Client: The target is the chaperone NapD, with this sequence: MNICGCLAHVAPDHTSAAARVMKGTPGVEIHAETEDGRFVVVVEDTPTRLASETIMDLHQIPGVISLTLTYHHFEDLADAHPQPDAPSPTTSRRPTQ

The starting antibody Fv is: VH: EVQLQQSGPELVKPGASVKMSCKASGYAFAFYSTHWVKQKPGQGLEWIGYIAELLGWMKYNEKFKGKATLTSDKSSSTAYMELSSLTSEDSAVYYCARGFPFAYWGQGTLVTVSA VL: DIVMTQSPATLSVTPGDRVSLSCRASQSIDNDVHWYRQKSHESPRLLIKYTSNLASGIPSRFSGSGSGSDFTLSINSVEPEDVGVYYCQNSDGSSFTFGSGTKLEIK

Computed backbone of the complex, before any changes:
């Protein structure tokens, strides 16, 4: 499973609307926000969409000026965690990329 | 599994400072935020602030500016909060939580300020 | 800053009752309302995120609703383990305000 960290920068007059779209996007979490419209965003694979595909979707949100991949982690989910619906994805193995 | 392990209880005198820790495991600490929450005995929850580890971005509840100082050490996956100029009003349990929304909480650090 | 007002302060119920806990924001807000339960001597536990989404591992008897400035947590059939203090929380990126809490007791 891919887990990506992104730094998004959104135009000032679009920050609320863009944040709403990001929060509503499966696999996406916002972990920090500045007054000038920058966001720290974590994006992970979902059952139906790769994190890379979701990142492309985020770049298309109106007002997004830039979206920079700052962290990429691939985790092998062959281990028996983390269902049922924990926000904690998991766990023990770290495959290389 | 995601875990936040906080440092043990502190008994301190008025006017002193205390620094507590929140050690994270089971996630990519550098990419997440750590929030701190105060709870006085028998009372509600009060948000103190956060540090977002990636760039060291911080926000404080205005009430706690000058009282609380948030830092972190990415190499040890540990967030810290220092409380200064302690008074009896600072006696509380202090939680750390992974932002946001707060699905993961530490167990709390009890601070007792007593003459 | 947005103030989150919870009512009632205390709610005494019988197991099996349907209950609703109210949370009112001081101004109209997005769906950034989250609900937590804190049992005695425990850390808070996330129940509902973004107004209506159940957090992982939370029983379906819990539900959330609301919009604008009025938000509700509902428990379809209260169980004895639901005793605790319930907090709503608003977050808008710069403010993470908790309500004052509603204590749920079993009669």

Consultant: All the structures here are computed, as is every judgment of whether an edit strengthens binding, weakens it or leaves it alone; none is measured.

Client: Numbering each chain sequentially, with H: for the antibody's heavy chain and L: for its light chain, what does L:Ala55Met do?

Consultant: The variant is expected to be a stronger binder, and it becomes the best design so far. Neither alanine nor methionine at this CDR-L2 position keeps steady contact with NapD. Elsewhere, H:Phe31 gains contact with target Cys4, and H:Leu55 with target Val40. Any benefit seems indirect, and the contacts don't show how it arises.

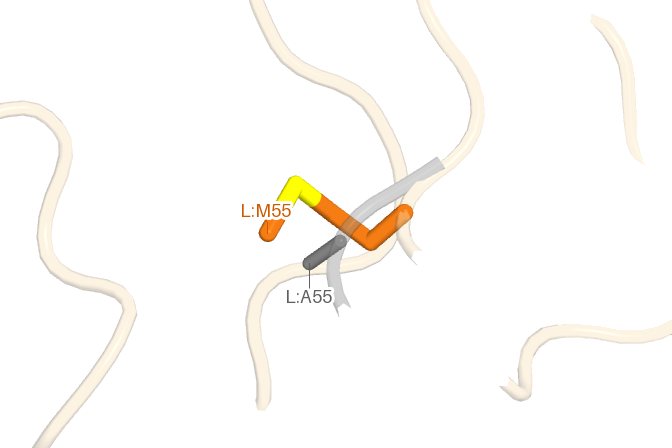
The site of L:Ala55Met, with the old side chain gray and the new one orange; target residues, blue in these close-ups, are too distant to appear. The close-ups each come from a single predicted structure, whose polar contacts are dashed; a bond that most other predictions lack is treated as absent in the text.

Client: With that methionine kept, what about H:Leu54Asn?

Consultant: A much weaker binder is expected, so the leucine stays. In CDR-H2 it rests against target Gly5 and Val40, whereas the asparagine variant has no reliable modelled pose. A polar amide is probably a poor match for this nonpolar patch of NapD's strands.

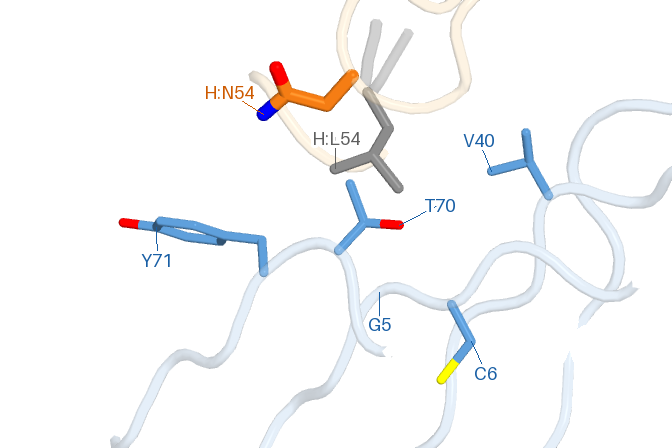
H:Leu54Asn laid onto the earlier design's pose, near target Gly5, Val40, Thr70 and Tyr71.

Client: How does H:Phe31Leu/H:Gly99Gln compare?

Consultant: Predicted binding is about the same, and neither edit is kept. H:Phe31 in CDR-H1 covers target Ile3, Cys4, Gly5, Tyr71 and His73. In a shifted pose, leucine retains Ile3 and Tyr71 and adds a backbone hydrogen bond to target His31. In CDR-H3, glutamine leans on that histidine where glycine made a backbone hydrogen bond. Gains and losses may cancel, though the edits can't be judged separately.

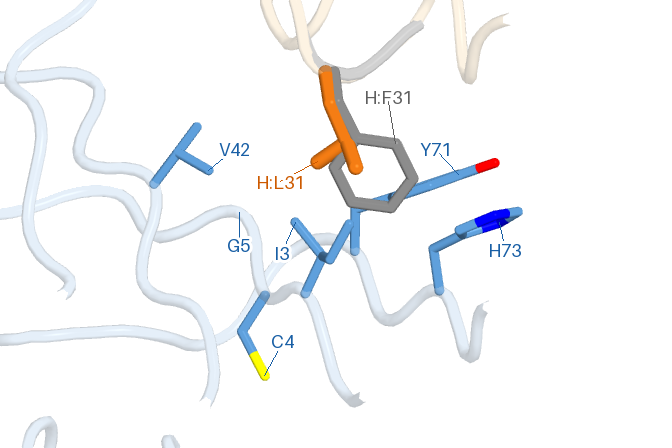
H:Phe31Leu with the old binder laid onto the new pose, near target Ile3, Cys4, Gly5, Tyr71 and His73.

Client: And H:Tyr50Phe/H:Leu55Trp?

Consultant: This variant is expected to bind far more weakly and is set aside. Beforehand, these CDR-H2 residues touch target Ala32 and Val40, respectively; afterward, no pose can be placed with confidence. Losing the tyrosine's hydroxyl, forcing in a bulky tryptophan, or both could be responsible.

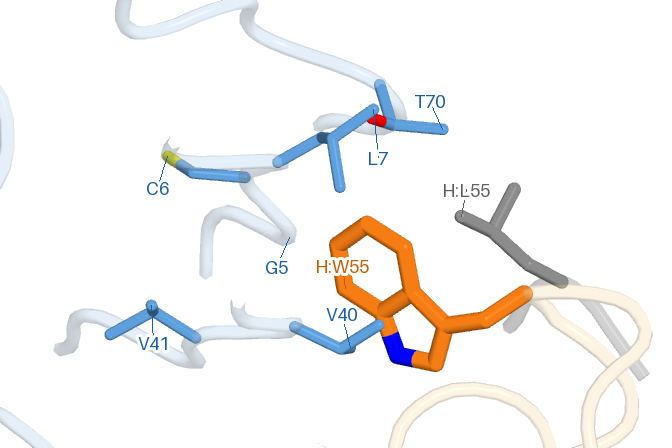
H:Leu55Trp laid onto the earlier design's pose, near target Gly5, Leu7, Val40 and Thr70.

Client: What happens with H:Trp57Tyr?

Consultant: It is expected to be a much stronger binder, making it the best design so far. The CDR-H2 tryptophan spreads over target Leu7, Ala32, Thr34, Arg38 and Val40. Tyrosine keeps Thr34 and hydrogen-bonds to target Glu35 in the neighboring loop. The pose shifts too: H:Ala28 meets target Tyr71, H:Ser33 bonds to the backbone of target His31, and H:Phe31 trades target Ile3, Cys4 and His73 for Thr70. A smaller ring with a hydroxyl for the carboxylate may let the whole antibody sit better, even though that ring touches less.

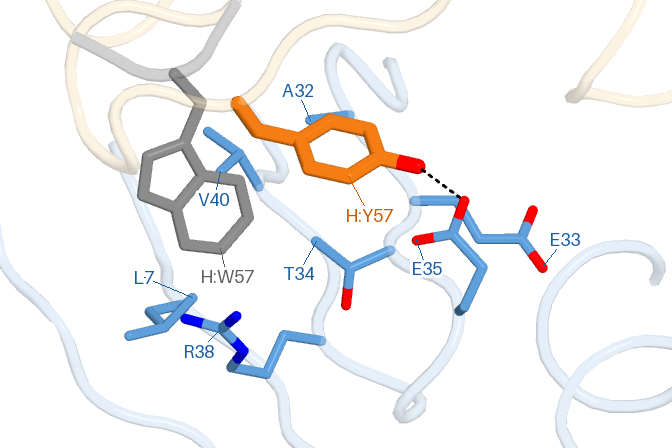
H:Trp57Tyr beside target Leu7, Ala32, Thr34, Glu35, Arg38 and Val40.

Client: On that background, what does H:Phe31Leu do alone?

Consultant: Expect a weaker binder, so phenylalanine remains. Its ring spans target Gly5, Thr70 and Tyr71, while leucine holds only Tyr71 as the pose moves. New light-chain packing against target Arg20 and Lys23 apparently doesn't compensate. A flat ring may cover this surface better in the present pose; the earlier neutral result with leucine involved a different background and a second edit.

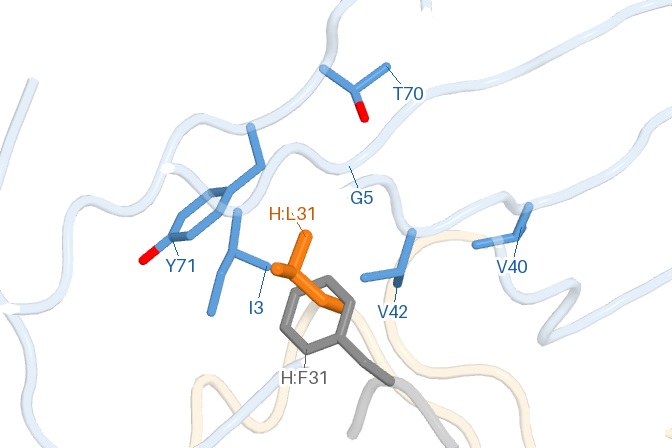
H:Phe31Leu near target Gly5, Thr70 and Tyr71.

Client: What about L:Gly93Leu?

Consultant: Binding is predicted to weaken, and the edit is dropped. This CDR-L3 glycine only grazes target Glu33, and leucine only grazes target Lys23. H:Gly99 gains a backbone hydrogen bond to target His31, but H:Lys59 loses its salt bridge to target Glu35. The added bulk finds little to pack against, and the lost charge pair may explain the decline.

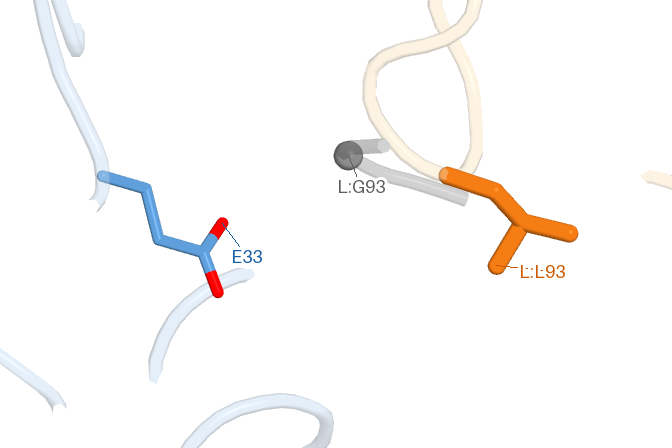
L:Gly93Leu beside target Glu33.

Client: How does H:Phe31Trp/H:Tyr50Glu fare?

Consultant: It is expected to be a far weaker binder and isn't kept. The original phenylalanine lies on target Gly5, Thr70 and Tyr71, while the tyrosine contacts target Ala32 and hydrogen-bonds to the backbone of Glu33. The variant yields no dependable pose. Tryptophan could be too large, or glutamate could be repelled by this acidic stretch of NapD.

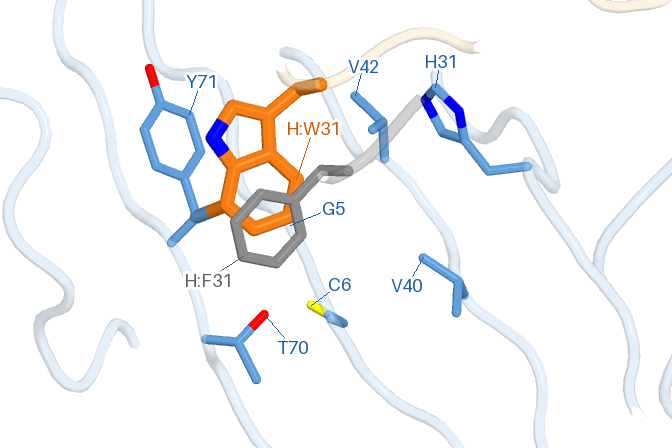
H:Phe31Trp near target Gly5, Val42, Thr70 and Tyr71.

Client: And H:Ala52Val/H:Leu55Ile?

Consultant: Together they give what is expected to be a stronger binder, now the best design so far. In CDR-H2, alanine scarcely reaches target His31 and Ala32, whereas valine packs against both and against Val40. Isoleucine keeps the leucine's contact with target Val40 but gives up Leu7, and H:Ser33 loses its bond to the target His31 backbone. Compact branched side chains plausibly fill the space around Val40 better, although the credit belongs to the pair.

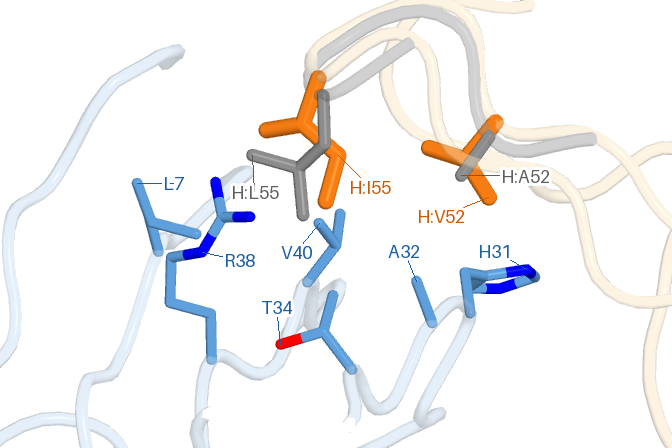
H:Ala52Val/H:Leu55Ile near target Leu7, His31, Ala32 and Val40.

Client: Building on that pair, what about H:Phe29His/H:Tyr50Glu?

Consultant: The prediction is a much weaker binder, so both edits are discarded. Position 29 in CDR-H1 has no lasting target contact with either residue. Glutamate loses the tyrosine's hold on target Ala32 and the Glu33 backbone, and just brushes His31. The pose shifts, and H:Phe31 leaves target Thr70. Both variants with H:Glu50 fare badly, which suggests an acid is unwelcome here, but neither isolates it.

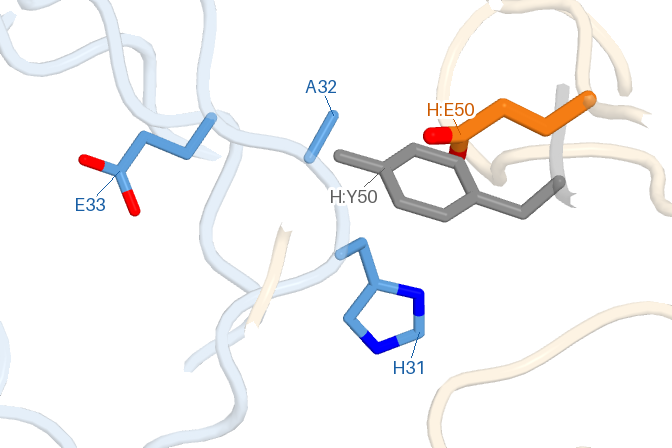
H:Tyr50Glu beside target His31, Ala32 and Glu33.

Client: What does H:Ile55Phe/L:Asp30Glu do?

Consultant: Much weaker binding is expected, and the best design so far stands. Phenylalanine adds target Leu7 to the isoleucine's Val40 contact. In CDR-L1, glutamate preserves the aspartate's salt bridge to Arg20 on NapD's helix and also packs against it. H:Tyr57 stops packing against target Glu35. Crowding by the new ring is conceivable, but the contacts don't explain so large a drop.

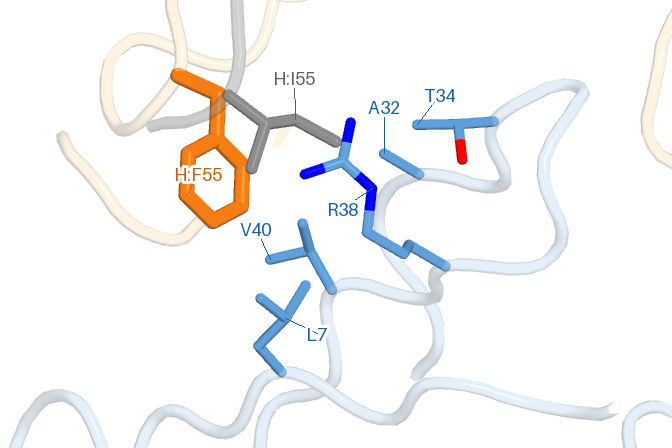
H:Ile55Phe near target Leu7, Ala32, Thr34, Arg38 and Val40.

Client: And H:Tyr32Leu/H:Phe100Leu?

Consultant: This pair is expected to make a far weaker binder and is left behind. The CDR-H1 tyrosine touches target His31 and Val42, but leucine reaches only His31. In CDR-H3, the other leucine contacts target Ile30 and His31, more than the phenylalanine did. As the pose shifts, H:Ser33 exchanges its packing and hydrogen bonds with target His31 for a bond to that residue's backbone. Disturbing this arrangement may outweigh the new contacts.

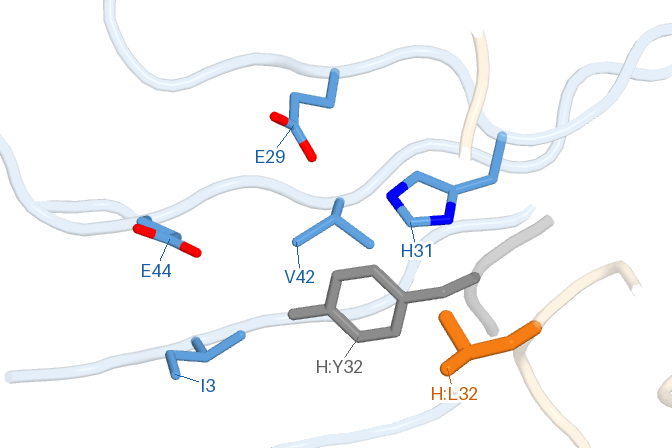
H:Tyr32Leu near target Glu29, His31, Val42 and Glu44.

Client: What about H:Ser33Leu?

Consultant: A far weaker binder is expected, so serine stays. This CDR-H1 residue nestles against target His31 and hydrogen-bonds to it through both backbone and side chain. With leucine, the model finds no convincing pose. The site probably needs a small polar residue, and leucine both removes the hydroxyl and adds bulk.

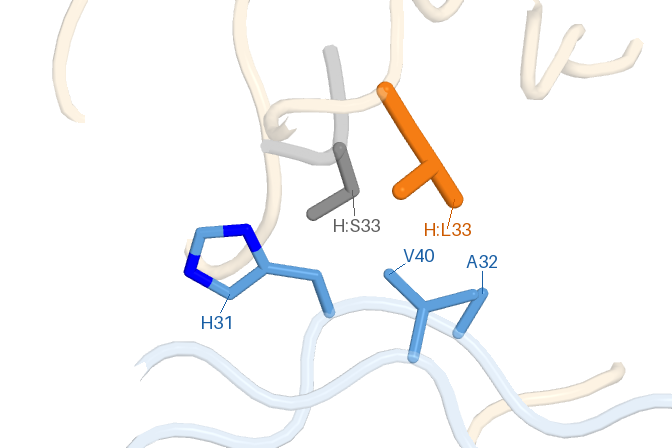
H:Ser33Leu near target His31, Ala32 and Val40.

Client: How does H:Gly56Arg compare?

Consultant: It is expected to bind about as well, and it isn't adopted. Neither residue at this CDR-H2 position engages NapD steadily, although the pose moves and H:Val52 loses target His31. The added charge appears to find no partner.

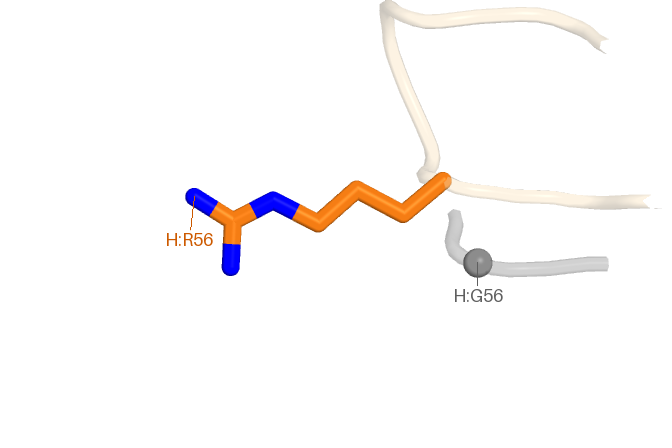
H:Gly56Arg, with no target residue near enough to be drawn.

Client: And H:Ala28Ile?

Consultant: Predicted binding is essentially unchanged, so alanine is retained. It touches target Tyr71 from CDR-H1, and isoleucine extends that contact to target His73, while H:Val52 loses target His31. Extra nonpolar surface here seems to bring no net benefit.

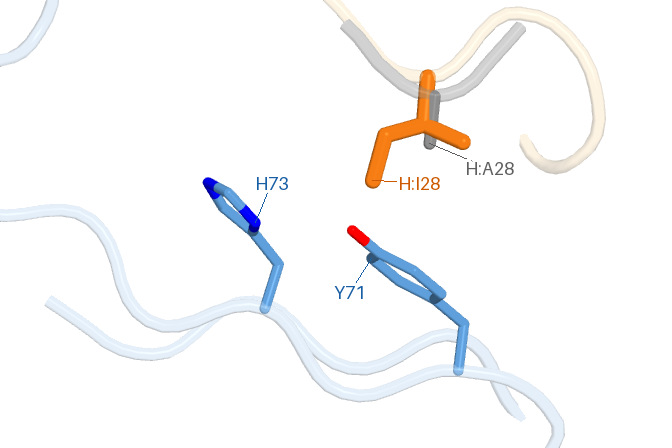
H:Ala28Ile beside target Tyr71 and His73.

Client: What happens with H:Glu53Ser/H:Pro101Thr?

Consultant: The variant is expected to be a stronger binder and becomes the best design so far. Neither position, in CDR-H2 and CDR-H3 respectively, has steady target contact before or after. However, H:Phe100 now settles against target Ile30, His31 and Ala32, while H:Val52 loses His31. Replacing the adjacent proline may free that ring to move, and removing a negative charge may suit an acidic target. Their contributions can't be separated.

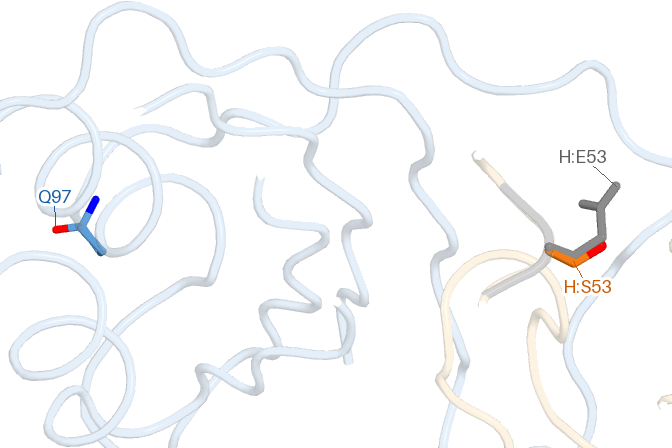
H:Glu53Ser near target Gln97.

Client: With those kept, what about H:Ser33Leu/H:Tyr57His?

Consultant: Binding is expected to be much weaker, and the pair is rejected. Serine hydrogen-bonds to target His31, while tyrosine lies against target Thr34 and Glu35 and bonds to the latter. No trustworthy pose emerges once they are replaced. H:Ser33Leu alone has a similar effect on the earlier background, so this says little about histidine.

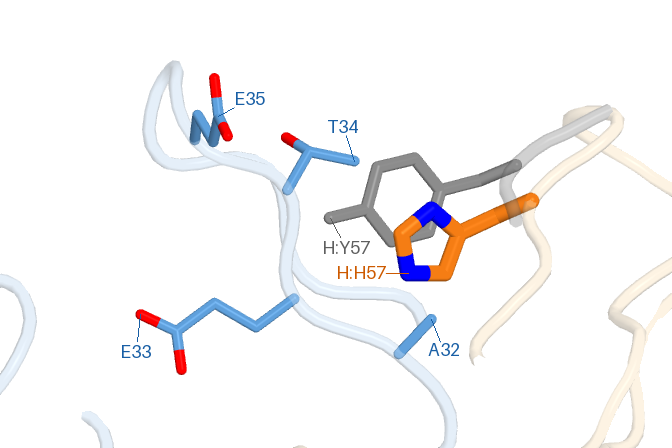
H:Tyr57His near target Ala32, Glu33, Thr34 and Glu35.

Client: Which design is best overall?

Consultant: The one carrying L:Ala55Met and H:Ala52Val/H:Glu53Ser/H:Leu55Ile/H:Trp57Tyr/H:Pro101Thr. It is expected to be a much stronger binder than the starting antibody, and its interface is modelled with confidence.

Its sequences are: VH: EVQLQQSGPELVKPGASVKMSCKASGYAFAFYSTHWVKQKPGQGLEWIGYIVSLIGYMKYNEKFKGKATLTSDKSSSTAYMELSSLTSEDSAVYYCARGFTFAYWGQGTLVTVSA VL: DIVMTQSPATLSVTPGDRVSLSCRASQSIDNDVHWYRQKSHESPRLLIKYTSNLMSGIPSRFSGSGSGSDFTLSINSVEPEDVGVYYCQNSDGSSFTFGSGTKLEIK

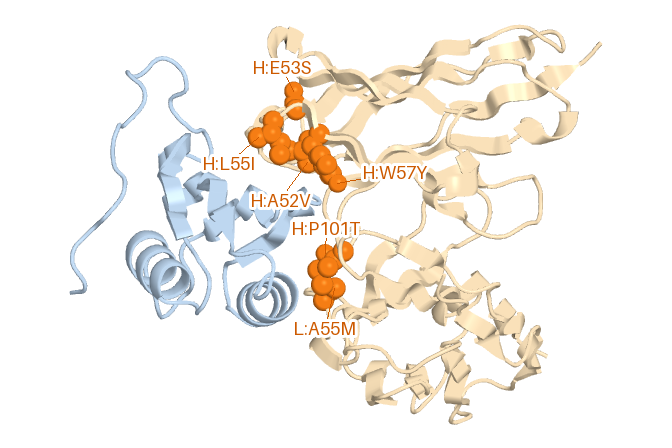
The whole final complex, with the target pale blue, the binder pale orange and side chains that differ from the start as orange spheres.

Client: What does NapD want from a binder?

Consultant: The predictions favor a close fit around target His31, with a small hydrogen-bonding H:Ser33 and the rings of H:Tyr32 and H:Phe100 alongside. Target Val40 suits compact nonpolar side chains such as H:Val52, H:Leu54 and H:Ile55, while H:Phe31 covers target Gly5, Thr70 and Tyr71.

Polar partners complete the modelled interface. H:Tyr50 bonds to the target Glu33 backbone, and H:Tyr57 and H:Lys59 engage target Glu35. On the helix, L:Asp30 and L:Asp32 pair with target Arg20 and Lys23, with L:Tyr50 resting against the lysine.

The predictions argue against leucine at H:33 or L:93, asparagine at H:54 and tryptophan at H:57. Large rings at H:55 and an acid at H:50 are also suspect, though seen only alongside other edits. Overall, they favor fit over sheer contact area, and they suggest that residues with no steady target contact can still matter.